# Fitting a minibinder to RNA polymerase subunit sigma-24

How can a small protein cover greasy side chains while accommodating the charges beside them? This site on RNA polymerase subunit sigma-24, from the Terrabacteria group, poses that problem with a mostly helical surface of leucines, aromatic rings, arginines and glutamates.

Target sequence: MSLRPFEEIVTEYGPVVLRVCRAVVGPADAEDAWSETFLAAMKAYPRLPDDARVEAWLVTIAHRKAIDVARAGARRPIAVPEVPEPAASSGGSQQQPAPEWERDGELWDALKALPQRQRAAVAYHYLAGLPYKEIAAVTGGSTDAARRAAADGIKSLRRRLAHHTEERGEEP

Starting minibinder, 72 residues: MTEEELVEKFAEEFSKKYPKEGKEFLKRLEKAKKEGPEEFIAEGFVNMLFFGIELAKNDKELRDILFKHINA

In silico complex, binder last:
């Protein structure tokens, strides 16, 4: 039996894997996590069984890479002061004109506030479509723990985002 | 409008503007609906947030539907 060309896997699953990476490691690191995921996937692809659940397989790799990216970010020397370069790198965009979405889209702050297990469970279930038993296999723990983590994550996100939207004016 | 109705409205309007992504979203919603209304609402909520940020951030109609859903 033959596998589909790997390029088809990237085309089909690239967008969902990027959304998952953005949810788990944030927008700044998402592309690196995505690239590392598909590089590792490409190397492993010839051994993938024909009946493998491709989304679960990719999420497994992405989960490992997202952990690696997060650990690398925590180890970076933050104490090196960045010399402000107002003319070169931060000229007119230093006070980034936030689209109106940025006020309403404090989504990334809310996601960062979730425990890692909750953030992963929400992303892997609702963005990648994995059943909770597959999420448990990826992250460790039980199916019920994954289900509970996702439910708690949804509740926390809704609560945090609802409070931020009340400032838009009087509610009728 | 109920939370379910807001999810359905977002999915309908989103699919008109983003047919490929909308087809995927509708498929996920149909599956979630079989699991019950809470799963349908959660699936809608998460995907509305991410599609709204990624693709529809300057779409006032879709954004308004999302915020009504969050506050419902």
């Amino acid at each position: 039996m033959s596998l589909r060309p790997f390029e088809e896997i990237v085309t089909e699953y690239g967008p969902v894997v990027l959304r998952v990476c953005r949810a788990v490691v944030g927008p700044a690191d998402a592309e690196d996590a995505w690239s590392e995921t598909f590089l590792a996937a490409m190397k492993a692809y010839p051994r993938l069984p024909d009946d493998a659940r491709v989304e679960a397989w990719l999420v497994t790799i992405a989960h490992r890479k997202a952990i690696d990216v997060a650990r690398a970010g925590a180890r970076r020397p933050i104490a090196v002061p960045e010399v402000p370069e107002p003319a070169a790198s931060s000229g007119g965009s230093q006070q980034q004109p936030a689209p109106e979405w940025e006020r309403d889209g404090e989504l990334w702050d809310a996601l960062k506030a979730l425990p890692q297990r909750q953030r992963a469970a929400v992303a892997y279930h609702y963005l990648a479509g994995l059943p909770y038993k597959e999420i448990a296999a990826v992250t460790g723990g039980s199916t019920d723990a994954a289900r509970r983590a996702a439910a708690d994550g949804i509740k926390s996100l809704r609560r945090r985002l609802a409070h931020h939207t009340e400032e838009r004016g009087e509610e009728p | 409008m109920t939370e379910e109705e807001l999810v359905e409205k977002f999915a309908e309007e989103f699919s008109k503007k983003y047919p490929k992504e909308g087809k995927e979203f509708l498929k996920r919603l149909e599956k979630a609906k079989k699991e019950g209304p809470e799963e349908f609402i959660a699936e809608g909520f998460v995907n509305m947030l991410f599609f709204g940020i990624e693709l529809a951030k300057n779409d006032k109609e879709l954004r308004d539907i999302l915020f009504k859903h969050i506050n419902a």

All structures and outcomes here are computed predictions, plausible but untested by experiment. Each variant is made from the running best and compared with it.

## 1. A42E, G52Y and H69F

Problem: What do A42E, G52Y and H69F do to the starting design?

Solution: Together they rank better and are carried forward. In binder helix 3, Glu42 keeps alanine's contacts with target Tyr126 and Ile154 and adds a hydrogen bond to Tyr126, a partner binder Glu39 loses. Tyr52 reaches target Leu107, whereas glycine only grazes Trp101. In helix 4, Phe69 rests against target Arg158 instead of hydrogen bonding to it. No single mutation can take the credit.

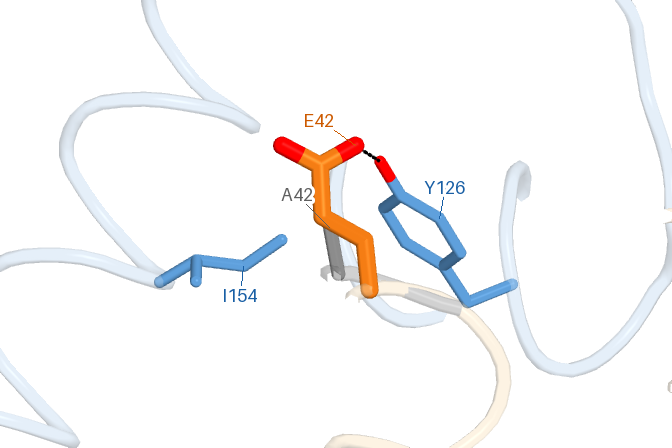
A42E beside target Tyr126 and Ile154, with the old side chain gray, the new one orange and target residues blue. Here and below, any dashes link polar atoms that lie close in one sampled model; a bond that most other predictions lack is treated as absent in the text.

## 2. N47L

Problem: How does N47L, in helix 3, fare?

Solution: It ranks far worse. Binder Asn47 hydrogen bonds to target Arg19 and the Tyr126 backbone, while leucine, similar in size but nonpolar, finds no lasting partner. The binder shifts, and its Val46 loses target Val122 and Leu127, suggesting that the amide helps position the helix.

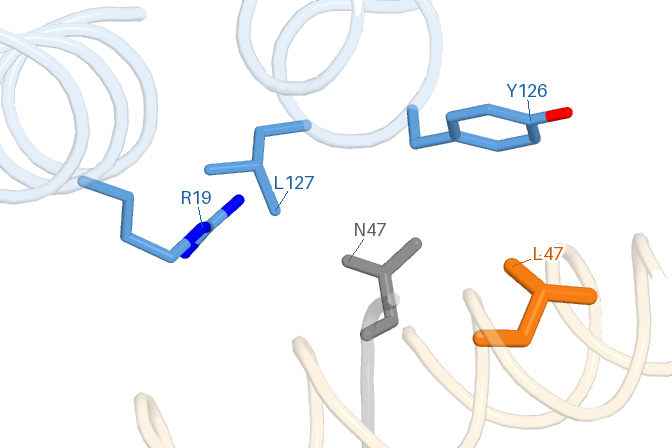
N47L with target Arg19, Tyr126 and Leu127.

## 3. I53Y

Problem: What happens when I53Y puts a ring on helix 3?

Solution: The mutation is expected to help, and joins the running best. Tyr53 keeps isoleucine's contact with target Leu107 and extends to Asp104; a ring with a polar tip plausibly suits this mixed patch. Binder Lys57 gains a salt bridge to Asp104, and binder Phe50 replaces Tyr52 against Leu107.

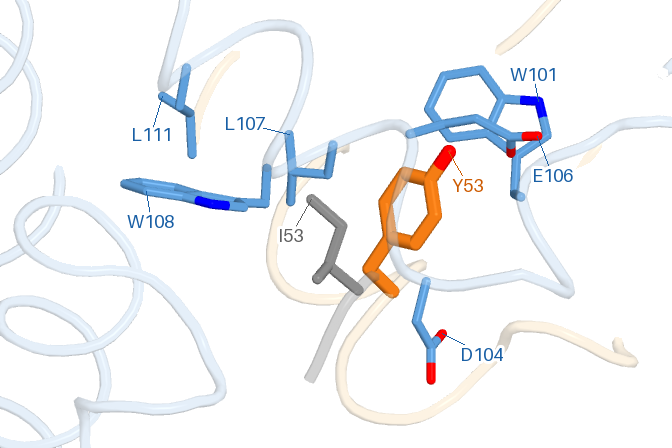
I53Y among target residues including Asp104, Leu107 and Trp108.

## 4. E43Q, Y52G and Y53I

Problem: What if E43Q accompanies two reversions, Y52G and Y53I?

Solution: This variant ranks worse. Gln43 adds a hydrogen bond to the target's Tyr126 backbone, but binder Asn47 loses its own. Ile53 only brushes target Asp104 and no longer covers Leu107, while binder position 52 has no stable contact either way. Losing Tyr53 probably contributes, given its benefit alone.

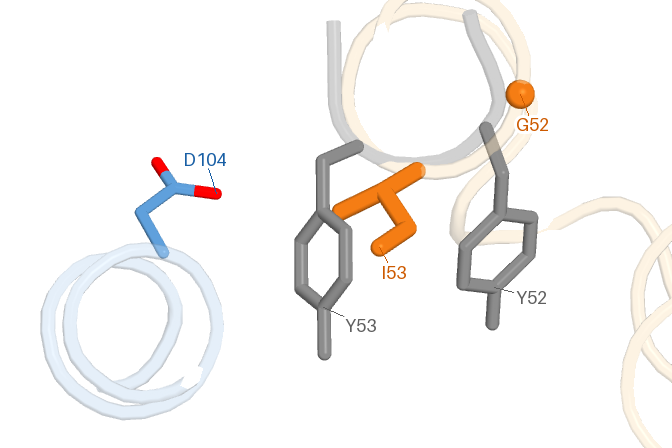
Y53I and Y52G near target Asp104, with the old binder overlaid on the new pose.

## 5. Y53W and I70Y

Problem: How does the site take the larger side chains of Y53W and I70Y?

Solution: They are expected to hurt greatly. Trp53 retains target Asp104 and Leu107, hydrogen bonds to the former, and reaches target Arg22 and Pro27. In helix 4, Tyr70 keeps target Leu161 but trades Ala162 for Thr165. Binder Glu54 stops leaning on target Arg19, yet the contacts do not explain so large a drop.

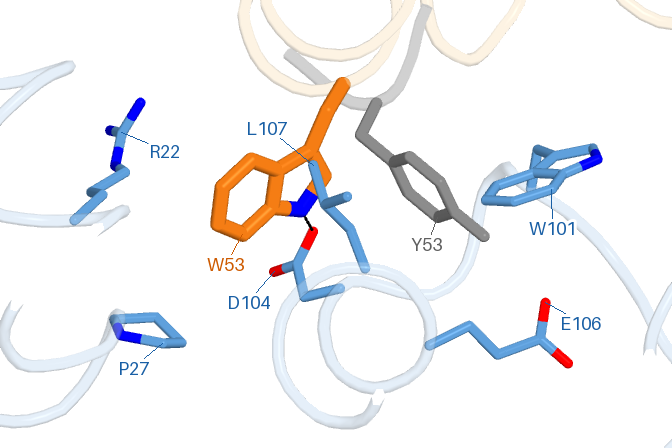
Y53W with target residues including Arg22, Pro27, Asp104 and Leu107.

## 6. Y52L and R63D

Problem: What comes of Y52L with the charge reversal R63D?

Solution: The pair ranks worse. Neither residue at binder position 52 holds a target contact. Asp63, in helix 4, gains a salt bridge to target Arg168 where arginine has no partner. Losses elsewhere may outweigh it: binder Phe51 leaves target Arg19, and binder Lys57 no longer pairs with target Asp104.

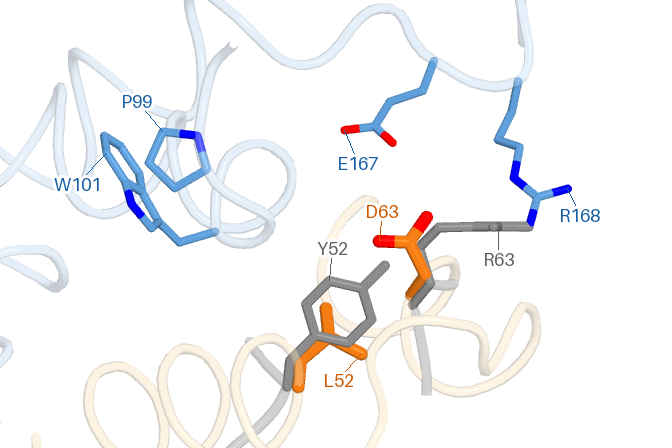
R63D and Y52L with target Pro99, Trp101, Glu167 and Arg168.

## 7. N71R

Problem: Does N71R, at the end of helix 4, matter?

Solution: The ranking hardly moves. Asparagine's hydrogen bond to target Thr165 gives way to glancing contacts with Thr165, Glu170 and Glu171, so that bond appears dispensable. The running best keeps Asn71.

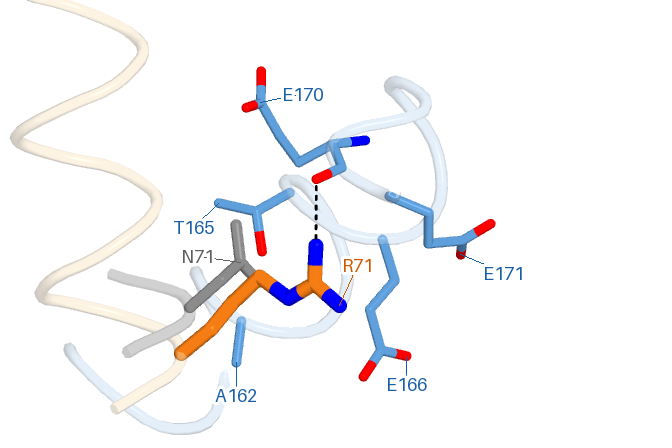
N71R near target residues including Thr165, Glu170 and Glu171.

## 8. L26K

Problem: What does adding a charge to helix 2 with L26K do?

Solution: It ranks about the same and is not kept. Neither side chain steadily engages the target. The salt bridge from binder Lys57 to target Asp104 disappears without evident cost.

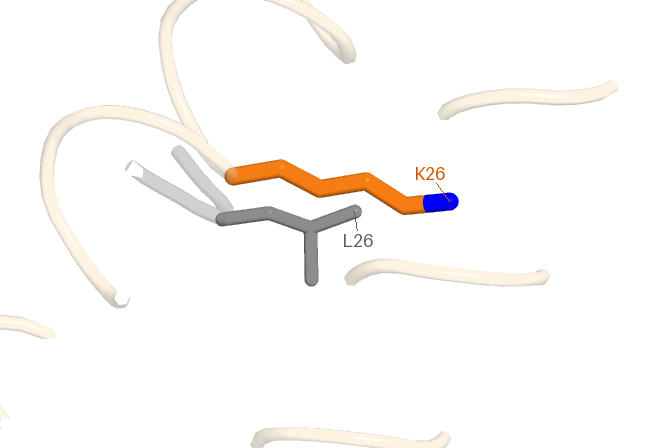
L26K, with no target residue close enough to draw.

## 9. R28S

Problem: What follows when R28S shortens a helix 2 side chain?

Solution: Little change is expected, and binder Arg28 stays. Arginine hydrogen bonds to the target backbone at Tyr126 and Leu127 but sits near the target's positive Arg19. Serine removes both the bonds and the repulsion, which may cancel out.

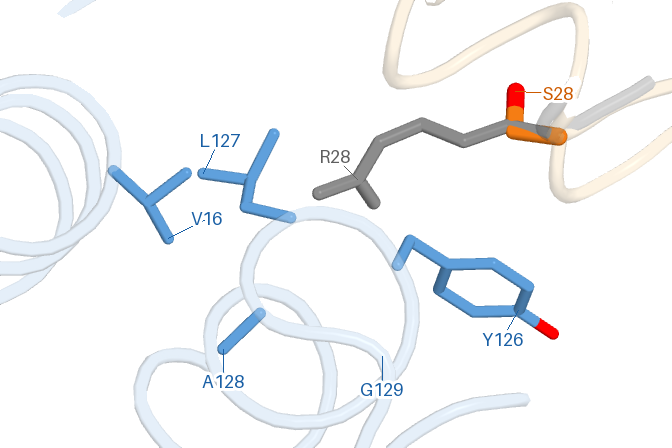
R28S facing target residues including Tyr126, Leu127 and Ala128.

## 10. E43M and N58F

Problem: How do E43M in helix 3 and N58F in the following loop compare?

Solution: They rank better, and both enter the running best. Met43 lies against target Tyr126 as glutamate does, perhaps more comfortably without a charge to strip of water. Binder position 58 has no persistent target contact before or after. Binder Glu24 and Arg28 gain salt bridges to target Arg19 and Glu55, respectively. The two mutations' effects cannot be separated.

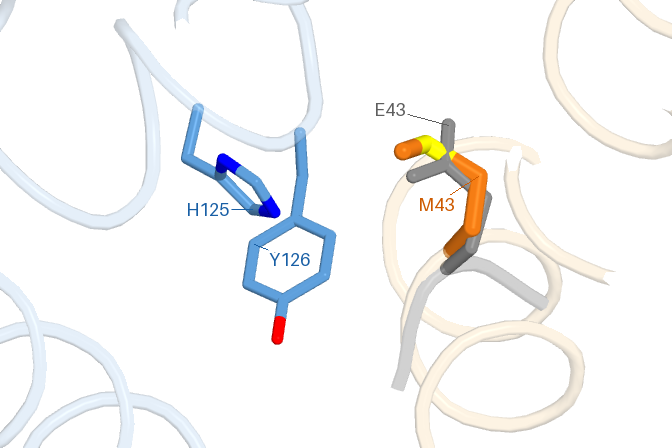
E43M beside target His125 and Tyr126.

## 11. N71K

Problem: What is the effect of N71K?

Solution: This variant ranks roughly level and is set aside. Lysine merely skims target Thr165, giving up asparagine's hydrogen bond. As with arginine, the helix end seems tolerant.

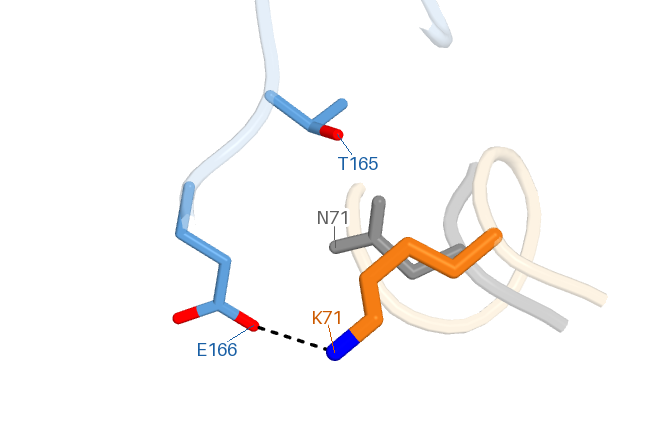
N71K near target Thr165 and Glu166.

## 12. F50H

Problem: What happens when F50H exchanges one ring for another in helix 3?

Solution: The exchange is expected to hurt badly. Binder Phe50 nestles among target Arg19, Ala23, Leu107, Leu111 and Leu127. Histidine keeps only Arg19 and Leu127, and although it hydrogen bonds to Arg19, binder Glu54 loses its salt bridge there. The smaller, polar ring probably fills this greasy pocket poorly.

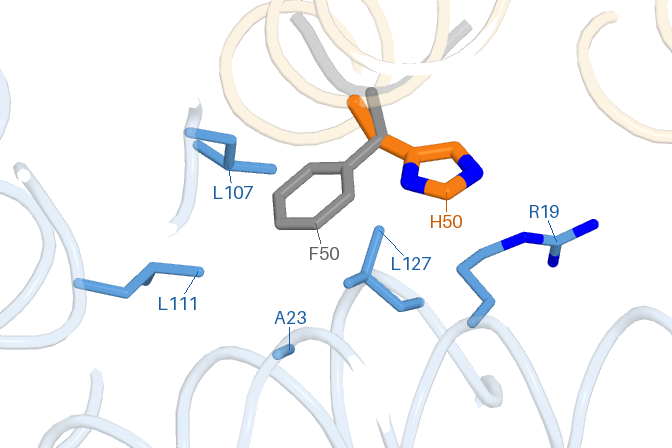
F50H among target Arg19, Ala23, Leu107, Leu111 and Leu127.

## 13. N47Q and Y53G

Problem: Where does a variant with N47Q and Y53G land?

Solution: It ranks worse. Gln47 preserves the hydrogen bond to the target's Tyr126 backbone, while Gly53 gives up target Leu107 and scarcely reaches Glu102. The missing ring and glycine's low helix propensity are the likelier causes, though neither mutation is tested alone.

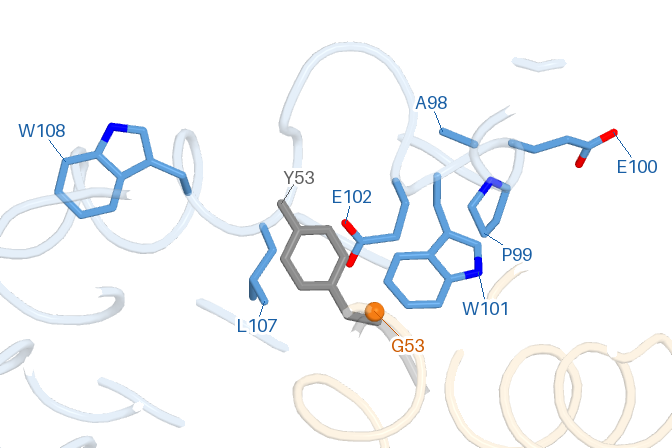
Y53G with target residues including Trp101, Glu102 and Leu107.

## 14. L66A and F67Y

Problem: What do L66A and F67Y do in helix 4?

Solution: Together they are expected to hurt. Tyr67 loses phenylalanine's contact with target Arg103, and binder Arg28 parts from target Glu55. Neither leucine nor alanine at binder position 66 holds onto the target, so any effect there may be indirect.

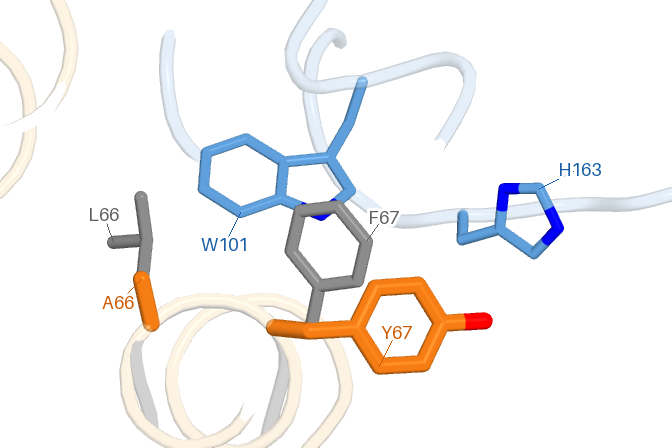
F67Y and L66A with target Trp101 and His163, the old binder overlaid on the new pose.

## 15. E42Y, F50Q and Y53D

Problem: How does helix 3 respond to E42Y, F50Q and Y53D?

Solution: The trio ranks far worse, and the binder moves on the target. Tyr42 retains target Tyr126 and Ile154 but loses the salt bridge that glutamate now makes with Arg158. Gln50 abandons target Ala23, Leu107 and Leu111, and Asp53 hardly meets Leu107. Lost hydrophobic cover is a likely cause, echoing F50H.

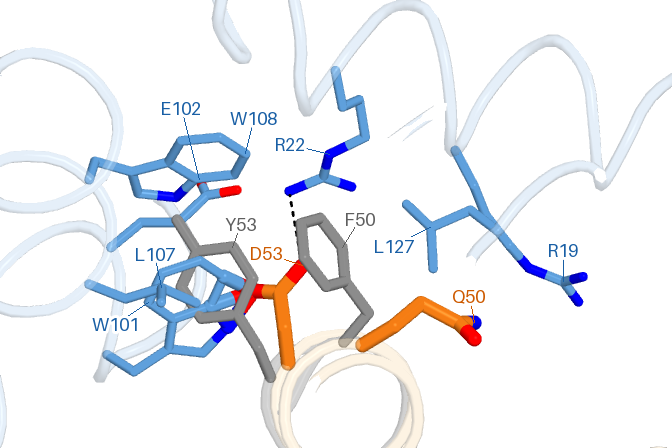
Y53D and F50Q with target residues including Arg19, Leu107 and Leu127.

## 16. E3Q, F45Y and V46F

Problem: What results from E3Q in helix 1 with F45Y and V46F in helix 3?

Solution: These are expected to hurt severely. Gln3 loses the salt bridge to target Arg158. Tyr45 keeps Arg158 but leaves target Ile154, Leu157 and Leu161. Phe46 adds target Leu111, Ile154 and Leu157 to valine's contacts, while binder Phe50 loses Leu111. The new ring may crowd out its neighbours, though the blame could be shared.

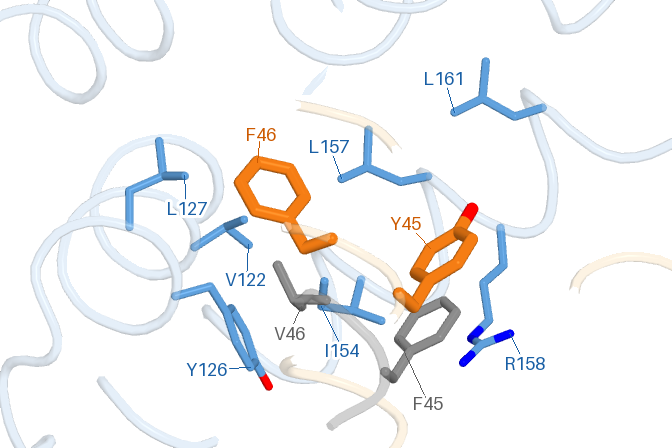
V46F and F45Y with target residues including Tyr126, Ile154, Leu157 and Arg158.

## What this target wants

The overall best is variant 10, which carries A42E, E43M, G52Y, I53Y, N58F and H69F. It ranks far better than the start, with a confidently predicted interface.

Final sequence: MTEEELVEKFAEEFSKKYPKEGKEFLKRLEKAKKEGPEEFIEMGFVNMLFFYYELAKFDKELRDILFKFINA

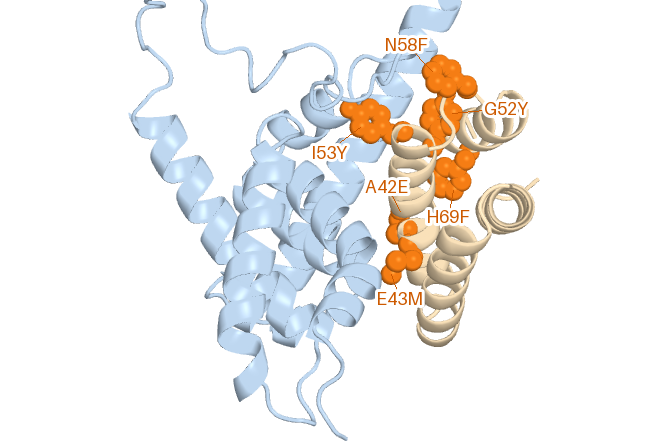
The final complex, with the target pale blue, the binder pale orange and side chains that differ from the start as orange spheres.

The predictions favor a hydrophobic face on binder helix 3. Its Phe45 covers target Ile154, Leu157 and Leu161, its compact Val46 meets target Val122, Tyr126 and Leu127, and its Phe50 fills the leucine-lined pocket. Tyrosine is the preferred residue tried at binder position 53, against target Leu107. Binder Met43 on target Tyr126 and binder Phe69 on target Arg158 extend this surface, though each is supported only in combination, and binder Ile70 covers target Leu161 and Ala162.

Among polar groups, the predictions favor an amide at binder position 47, bonded to the target's Tyr126 backbone. The best design also offers acids to the target's arginines: binder Glu3 and Glu42 to Arg158, and binder Glu24 and Glu54 to Arg19. Binder positions 26, 28 and 71 tolerate the replacements tried.

The clearest things to avoid in the binder are a polar residue at 50 and a nonpolar one at 47. Combined mutations also caution against extra bulk at 45, 46, 53 and 70. A new hydrogen bond is not expected to make up for lost packing at the heart of this site.